Side-chain replacements in a nanobody against HigA

The target is killer suppression protein HigA from Eubacteriales: MYIIFKDKKLEKTCLNQRRLIQKLGPENGRKMIQRLDSLRAADSLGIMLEFRIGGCHLLKEDRKGTCGLFLEHPYRLIIEPVWDVEPEDISQVNYYEVTVIRVLEVIDYHGN

The starting nanobody, numbered sequentially along its chain, is: EVQLVESGGGLVQAGGSLRLSCVASGITIKYHKLAWYRQPPGNERDWVATILGSSLKYADSVKGRFTVSRDNAKNTLYLQMNSLEPEDTATYYCWDNYSRIWGQGTLVTVSS

Co-folded model of the target and the binder:
């Protein structure tokens, strides 16, 4: 898939392996590189979700409409679909139509 | 009915080489986007390499060590793995993007 980033700072960090490792540490940096490689390789978000590539799964509640991928526990990579036309009902979307995603953040996902 | 059958997995010493095969039936692989994925024990499935026509793409972790290829006459996809490391230990899966079919996988164990 085509990957865009929430902002330029995040883009610069994610496109530079040294910056990724400096920002996230060596373990999360290496996992992040693997997740980005898998996201680029997949033709759609539907494939990532169906087969849980990189642990890809839908998020709920305050993060509804986004997806998480696993990094080193408890960290996760948060992404969202980029829609050509914004869906009227997010519960009725076809994720196999999603060919562009936006990287949002890396979070400590202990749950609130 | 589409089937993909991997073979060639086994136990190999670090620094060694192994060649995996994926024999396809029910499709003509010449016209398909094909990939290798791997799943380390207790971990997520990750992308390894893709072949489409003459285009070859590789995950960062395997560049320069792994080579994907195919033999159209035998309807077979290959993964040549050189300079193997313990971190390459995984079940390796063949994937056909068009039919969305996985092989059953072949286990590669790299010992130190």
């Amino acid at each position: 898939m085509y990957i865009i980033f929430k902002d330029k700072k995040l883009e610069k960090t994610c496109l530079n392996q040294r910056r990724l490792i400096q920002k996230l540490g060596p373990e999360n940096g290496r996992k992040m590189i693997q997740r980005l490689d898998s996201l680029r390789a997949a033709d759609s978000l539907g494939i990532m979700l169906e087969f849980r590539i990189g642990g890809c799964h839908l998020l709920k509640e305050d993060r509804k409409g986004t997806c998480g991928l696993f990094l080193e526990h408890p960290y996760r990579l948060i992404i969202e679909p980029v829609w050509d036309v914004e869906p009227e009902d997010i519960s009725q979307v076809n994720y196999y139509e999603v060919t562009v995603i936006r990287v949002l953040e890396v979070i400590d996902y202990h749950g609130n | 009915e589409v089937q993909l059958v991997e073979s060639g997995g086994g136990l190999v010493q670090a620094g060694g080489s192994l060649r995996l095969s994926c024999v396809a039936s029910g499709i003509t692989i010449k016209y398909h986007k094909l990939a290798w994925y791997r799943q380390p024990p207790g971990n997520e499935r990750d992308w390894v390499a893709t072949i489409l026509g003459s285009s070859l793409k590789y995950a960062d972790s395997v560049k320069g060590r792994f080579t994907v290829s195919r033999d159209n006459a035998k309807n077979t996809l290959y993964l040549q793995m050189n300079s193997l490391e313990p971190e390459d230990t995984a079940t390796y899966y063949c994937w056909d993007n068009y039919s969305r079919i996985w092989g059953q996988g072949t286990l590669v164990t790299v010992s130190s």

All structures and binding outcomes here come from prediction, and none has been measured.

Is the mutant with N97→A and R100→S, both in CDR3, worth synthesizing for tighter binding?

Result: No, predicted binding is far worse, so the starting design remains the template, the best design so far. There, N97 hydrogen-bonds to target D43 and R100 rests against target Y96. The mutant cannot be placed reliably, and either replacement could be responsible.

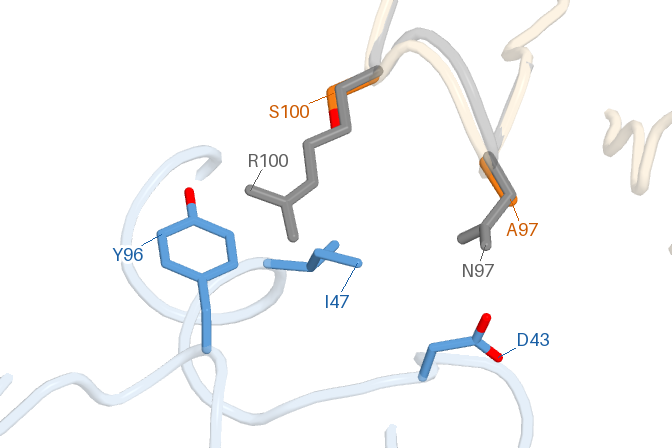
N97→A and R100→S overlaid on the template's pose near target D43, I47 and Y96, with old side chains gray, new ones orange and target residues blue. Dashes in these pictures mark polar contacts in a single prediction; the description keeps to bonds found in a majority of the models.

True or false: N97→S alone changes predicted binding very little.

Result: False; predicted binding improves, and this mutant becomes the template. Serine keeps the hydrogen bond to target D43, perhaps making it with a better fit because it is smaller.

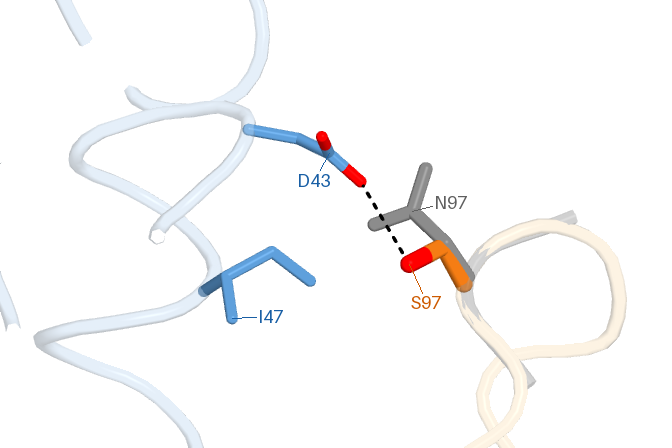
N97→S beside target D43 and I47.

Do A59→K in CDR2 and R100→L disrupt association with the target?

Result: Yes, modelled association is severely disrupted. In the template, A59 lies against target D37, and R100 against target I47 and Y96. Lysine might seem to suit an aspartate, and leucine a hydrophobic patch, but no dependable binding arrangement emerges. Their separate effects are unknown.

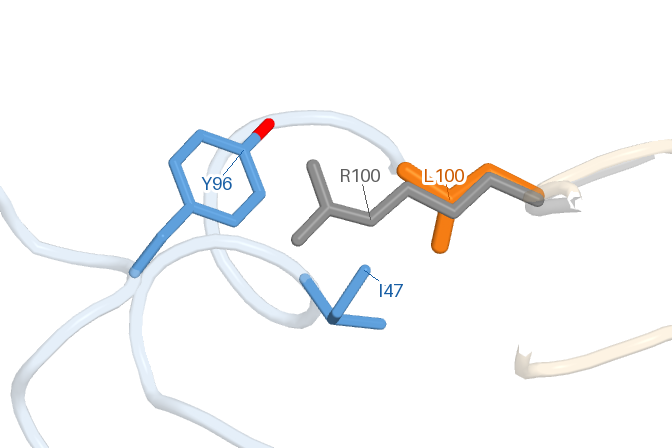
R100→L overlaid on the template's pose near target I47 and Y96.

Is a mutant combining K33→H in CDR1 with A59→K worth making?

Result: No, it is expected to bind far worse. Template K33 forms a salt bridge with target D43, which the shorter, mostly neutral histidine is poorly suited to keep. However, the mutant's position is uncertain, and the bulkier residue 59 beside target D37 may share the blame.

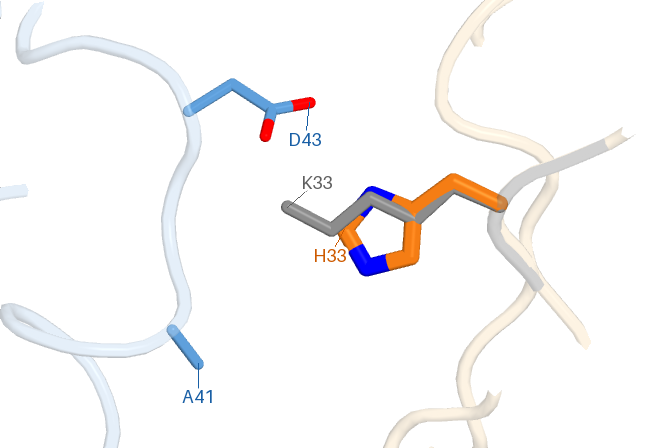
K33→H overlaid on the template's pose near target A41 and D43.

True or false: W95→I with S97→K, both in CDR3, makes little difference.

Result: False; computed binding deteriorates sharply, leaving no trustworthy model of the complex. Template W95 covers target I47 and F51, while S97 bonds to target D43. Isoleucine offers less hydrophobic surface and lysine needs more room than serine, so either could matter.

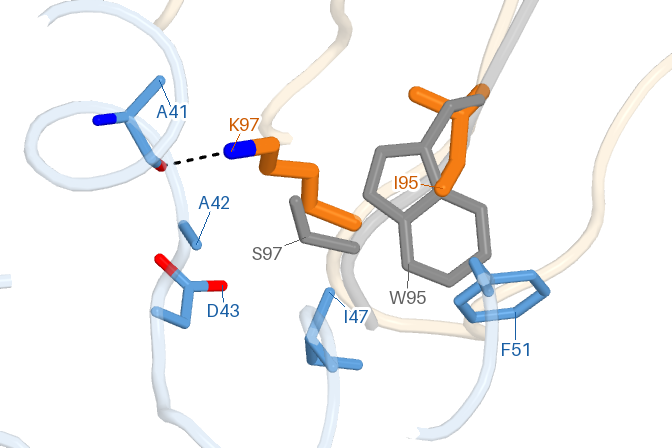
W95→I and S97→K near target A41, A42, D43, I47 and F51.

Does K30→E in CDR1 disrupt association?

Result: Yes, predicted association weakens. Neither residue touches the target consistently, and binder D46 even gains contact with target Q34. The contacts do not explain the decline.

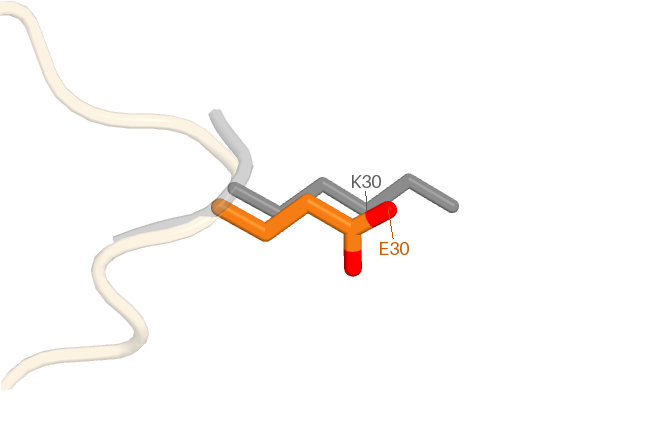
K30→E, with no target residue near enough to draw.

Is S55→E in CDR2 worth synthesizing?

Result: Yes, it is predicted to bind better and becomes the template. Position 55 makes no lasting contact before or after, but target Q34 gains a contact with binder D46, a backbone hydrogen bond with W47 and a hydrogen bond with S61. The benefit is presumably indirect.

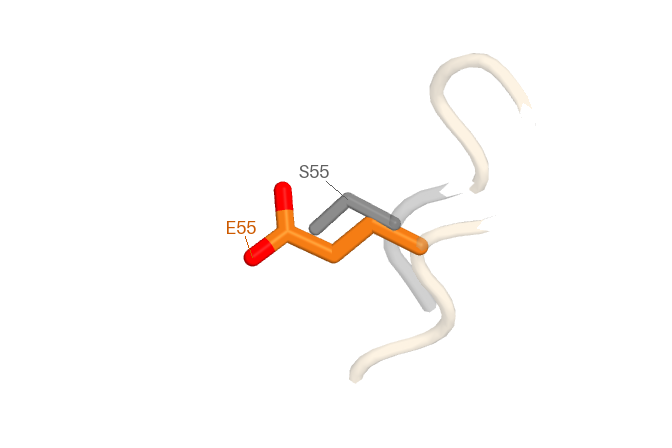
S55→E, with no target residue within drawing range.

True or false: L34→T in CDR1 with Y98→T in CDR3 changes little.

Result: False; modelled binding improves, and both replacements join the template. Neither position engages the target steadily in either form, and binder S61 loses its hydrogen bond to target Q34. The contacts leave the gain unexplained, and neither threonine can be credited alone.

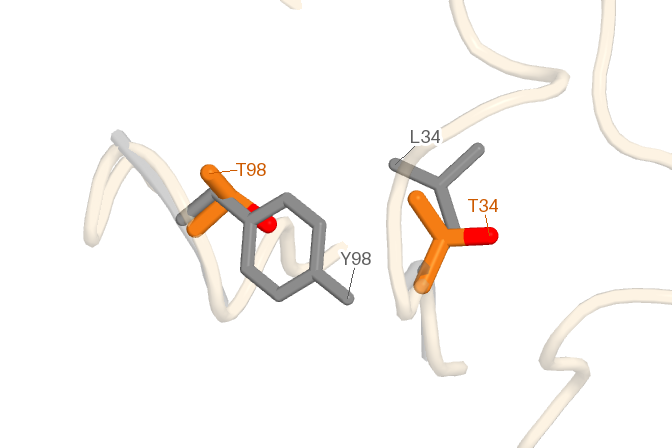
L34→T and Y98→T, with no target residue close enough to show.

Do S97→D and R100→K disrupt association?

Result: Yes, predicted association suffers greatly, and the nanobody cannot be positioned with confidence. Aspartate would put a negative charge where serine bonds to target D43, inviting repulsion. Lysine keeps arginine's charge but lacks its flat guanidinium group, which may matter against target I47 and Y96.

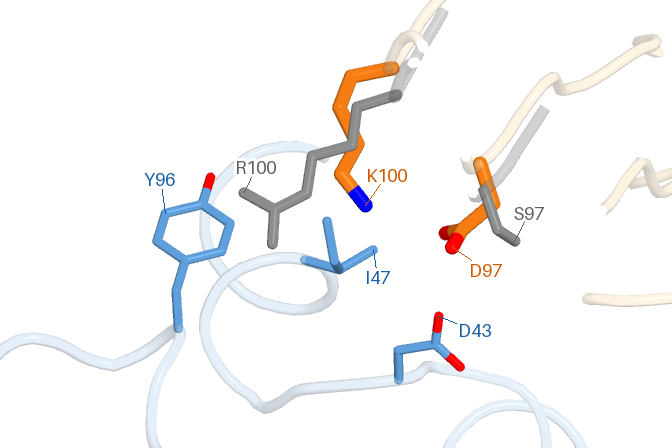
S97→D and R100→K near target D43, I47 and Y96.

Is A59→N with S97→G worth making?

Result: No, expected binding is much worse, with no settled arrangement on the target. Template A59 only grazes target Q34 and D37. Asparagine adds bulk there, while glycine removes the hydroxyl available to target D43 and may loosen CDR3. The two effects cannot be separated.

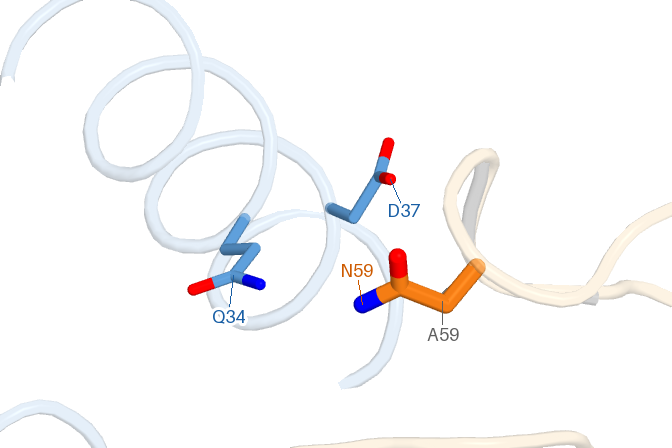
A59→N beside target Q34 and D37.

True or false: K57→R in CDR2 changes binding very little.

Result: True; predicted binding is about the same, and the template keeps K57. Both residues are positive, and neither holds a contact with the target. The bond from binder S61 to target Q34 returns without evident benefit.

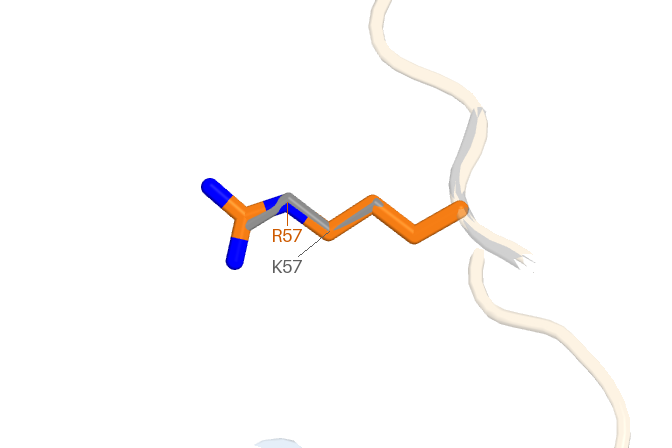
K57→R, with no target residue near enough to draw.

Do S97→T and R100→V disrupt association?

Result: Yes, computed association is weaker. Threonine touches target D43 but lacks serine's hydrogen bond, and valine meets target F51 instead of I47 and Y96. Either the lost bond or the shorter reach could account for the decline.

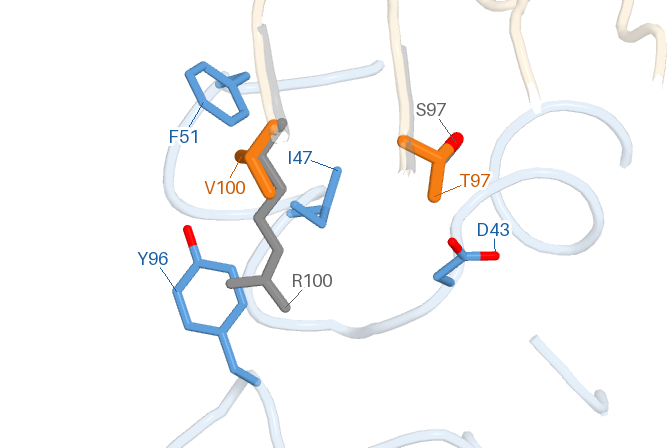
S97→T and R100→V near target D43, I47, F51 and Y96.

Is K33→L worth synthesizing?

Result: No, it is predicted to bind far worse, and no reliable placement is found. Leucine cannot form lysine's salt bridge with target D43. Because this replacement stands alone, it suggests that the charge pair anchors the interface.

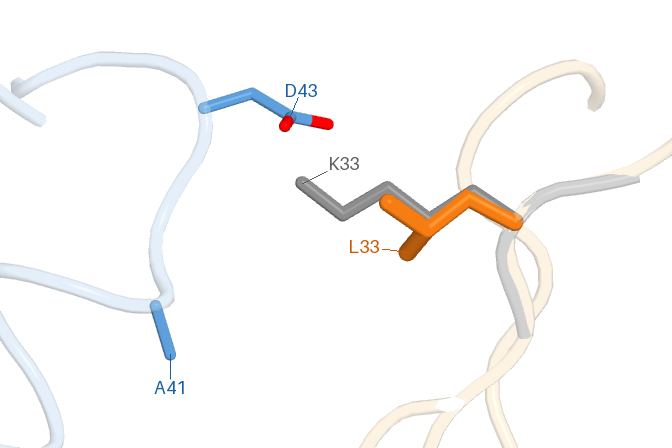
K33→L overlaid on the template's pose near target A41 and D43.

True or false: R100→P leaves binding nearly unchanged.

Result: False; modelled binding falls steeply. Proline gives up arginine's contacts with target I47 and Y96, and binder S97 loses its hydrogen bond to target D43. The rigid ring may distort CDR3 as well as shortening its reach.

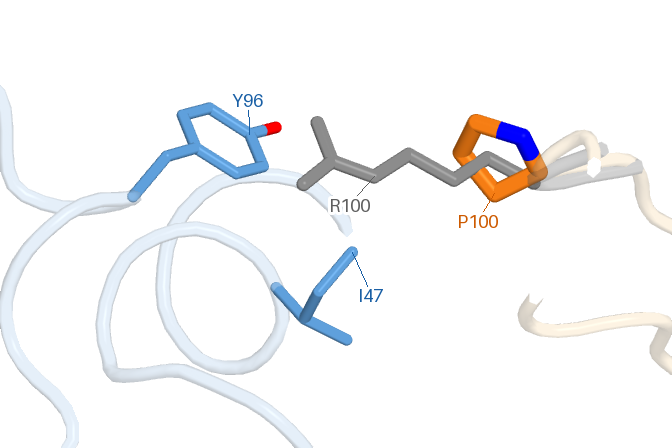
R100→P near target I47 and Y96.

Does K33→N disrupt association?

Result: Yes, predicted association is badly disrupted. The salt bridge with target D43 disappears, and asparagine finds no steady partner. Binder D46 and W47 lose their contacts with target Q34, and binder D60 sits close to the like-charged target D37. Polarity apparently cannot replace lysine's length and charge.

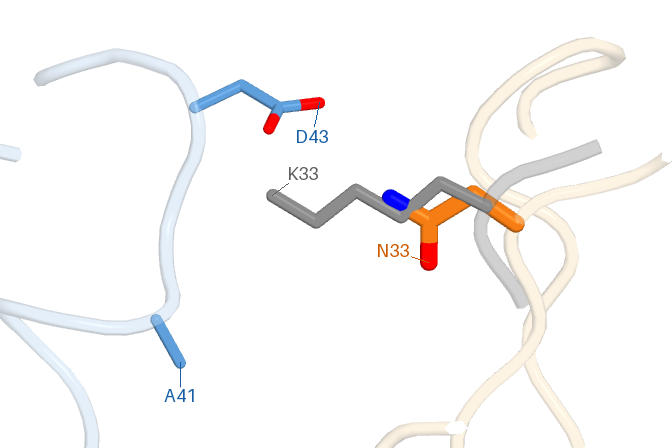
K33→N near target A41 and D43.

Is R100→G worth making?

Result: No, it is expected to bind far worse. Glycine loses target I47 and Y96 and merely brushes target F51, although binder S61 regains its bond to target Q34. Since flexible glycine and rigid proline both fare poorly, the missing arginine side chain is the likely common cause.

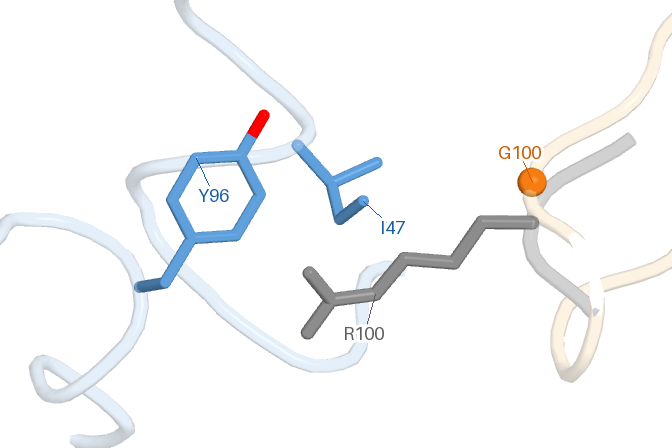
R100→G near target I47 and Y96.

The best design carries L34→T, S55→E, N97→S and Y98→T. It has a confidently modelled interface and is predicted to bind far better than the starting nanobody.

Its sequence is: EVQLVESGGGLVQAGGSLRLSCVASGITIKYHKTAWYRQPPGNERDWVATILGSELKYADSVKGRFTVSRDNAKNTLYLQMNSLEPEDTATYYCWDSTSRIWGQGTLVTVSS

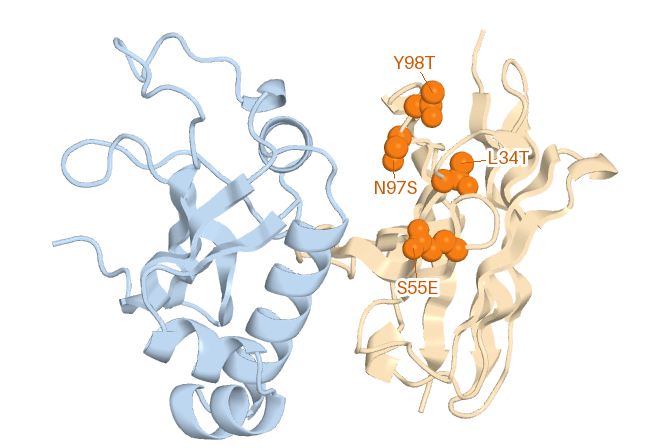
The final complex, with the target pale blue, the nanobody pale orange and side chains that differ from the start as orange spheres.

The predictions favor a binder that meets target D43 with a long, positive side chain at position 33 and a small hydrogen-bond donor at 97, here lysine and serine. They also favor arginine at 100, reaching target I47 and Y96. Binder W95 and W102 supply aromatic surface against target F51, with W95 also covering I47, though W95 is replaced only as part of a pair.

The nanobody framework carries the rest of the modelled interface, and no mutant tests it directly. Its acidic E44 and D46 pair with target R35, aromatic Y37 meets target I53, and R45 bonds backbone to backbone with target G54. Binder W47 lies along target D37, S38 and A41, while binder D60 hydrogen-bonds to target Q17 and D37.

Away from direct contact, the predictions prefer E55 and the T34 and T98 pair in the binder, and disfavor E30. Above all, they argue against neutral residues at 33 and against giving up the arginine at 100. Larger residues at 59, and alternatives to serine at 97 other than the original asparagine, also accompany predicted losses, but only in double mutants, so those warnings are less certain.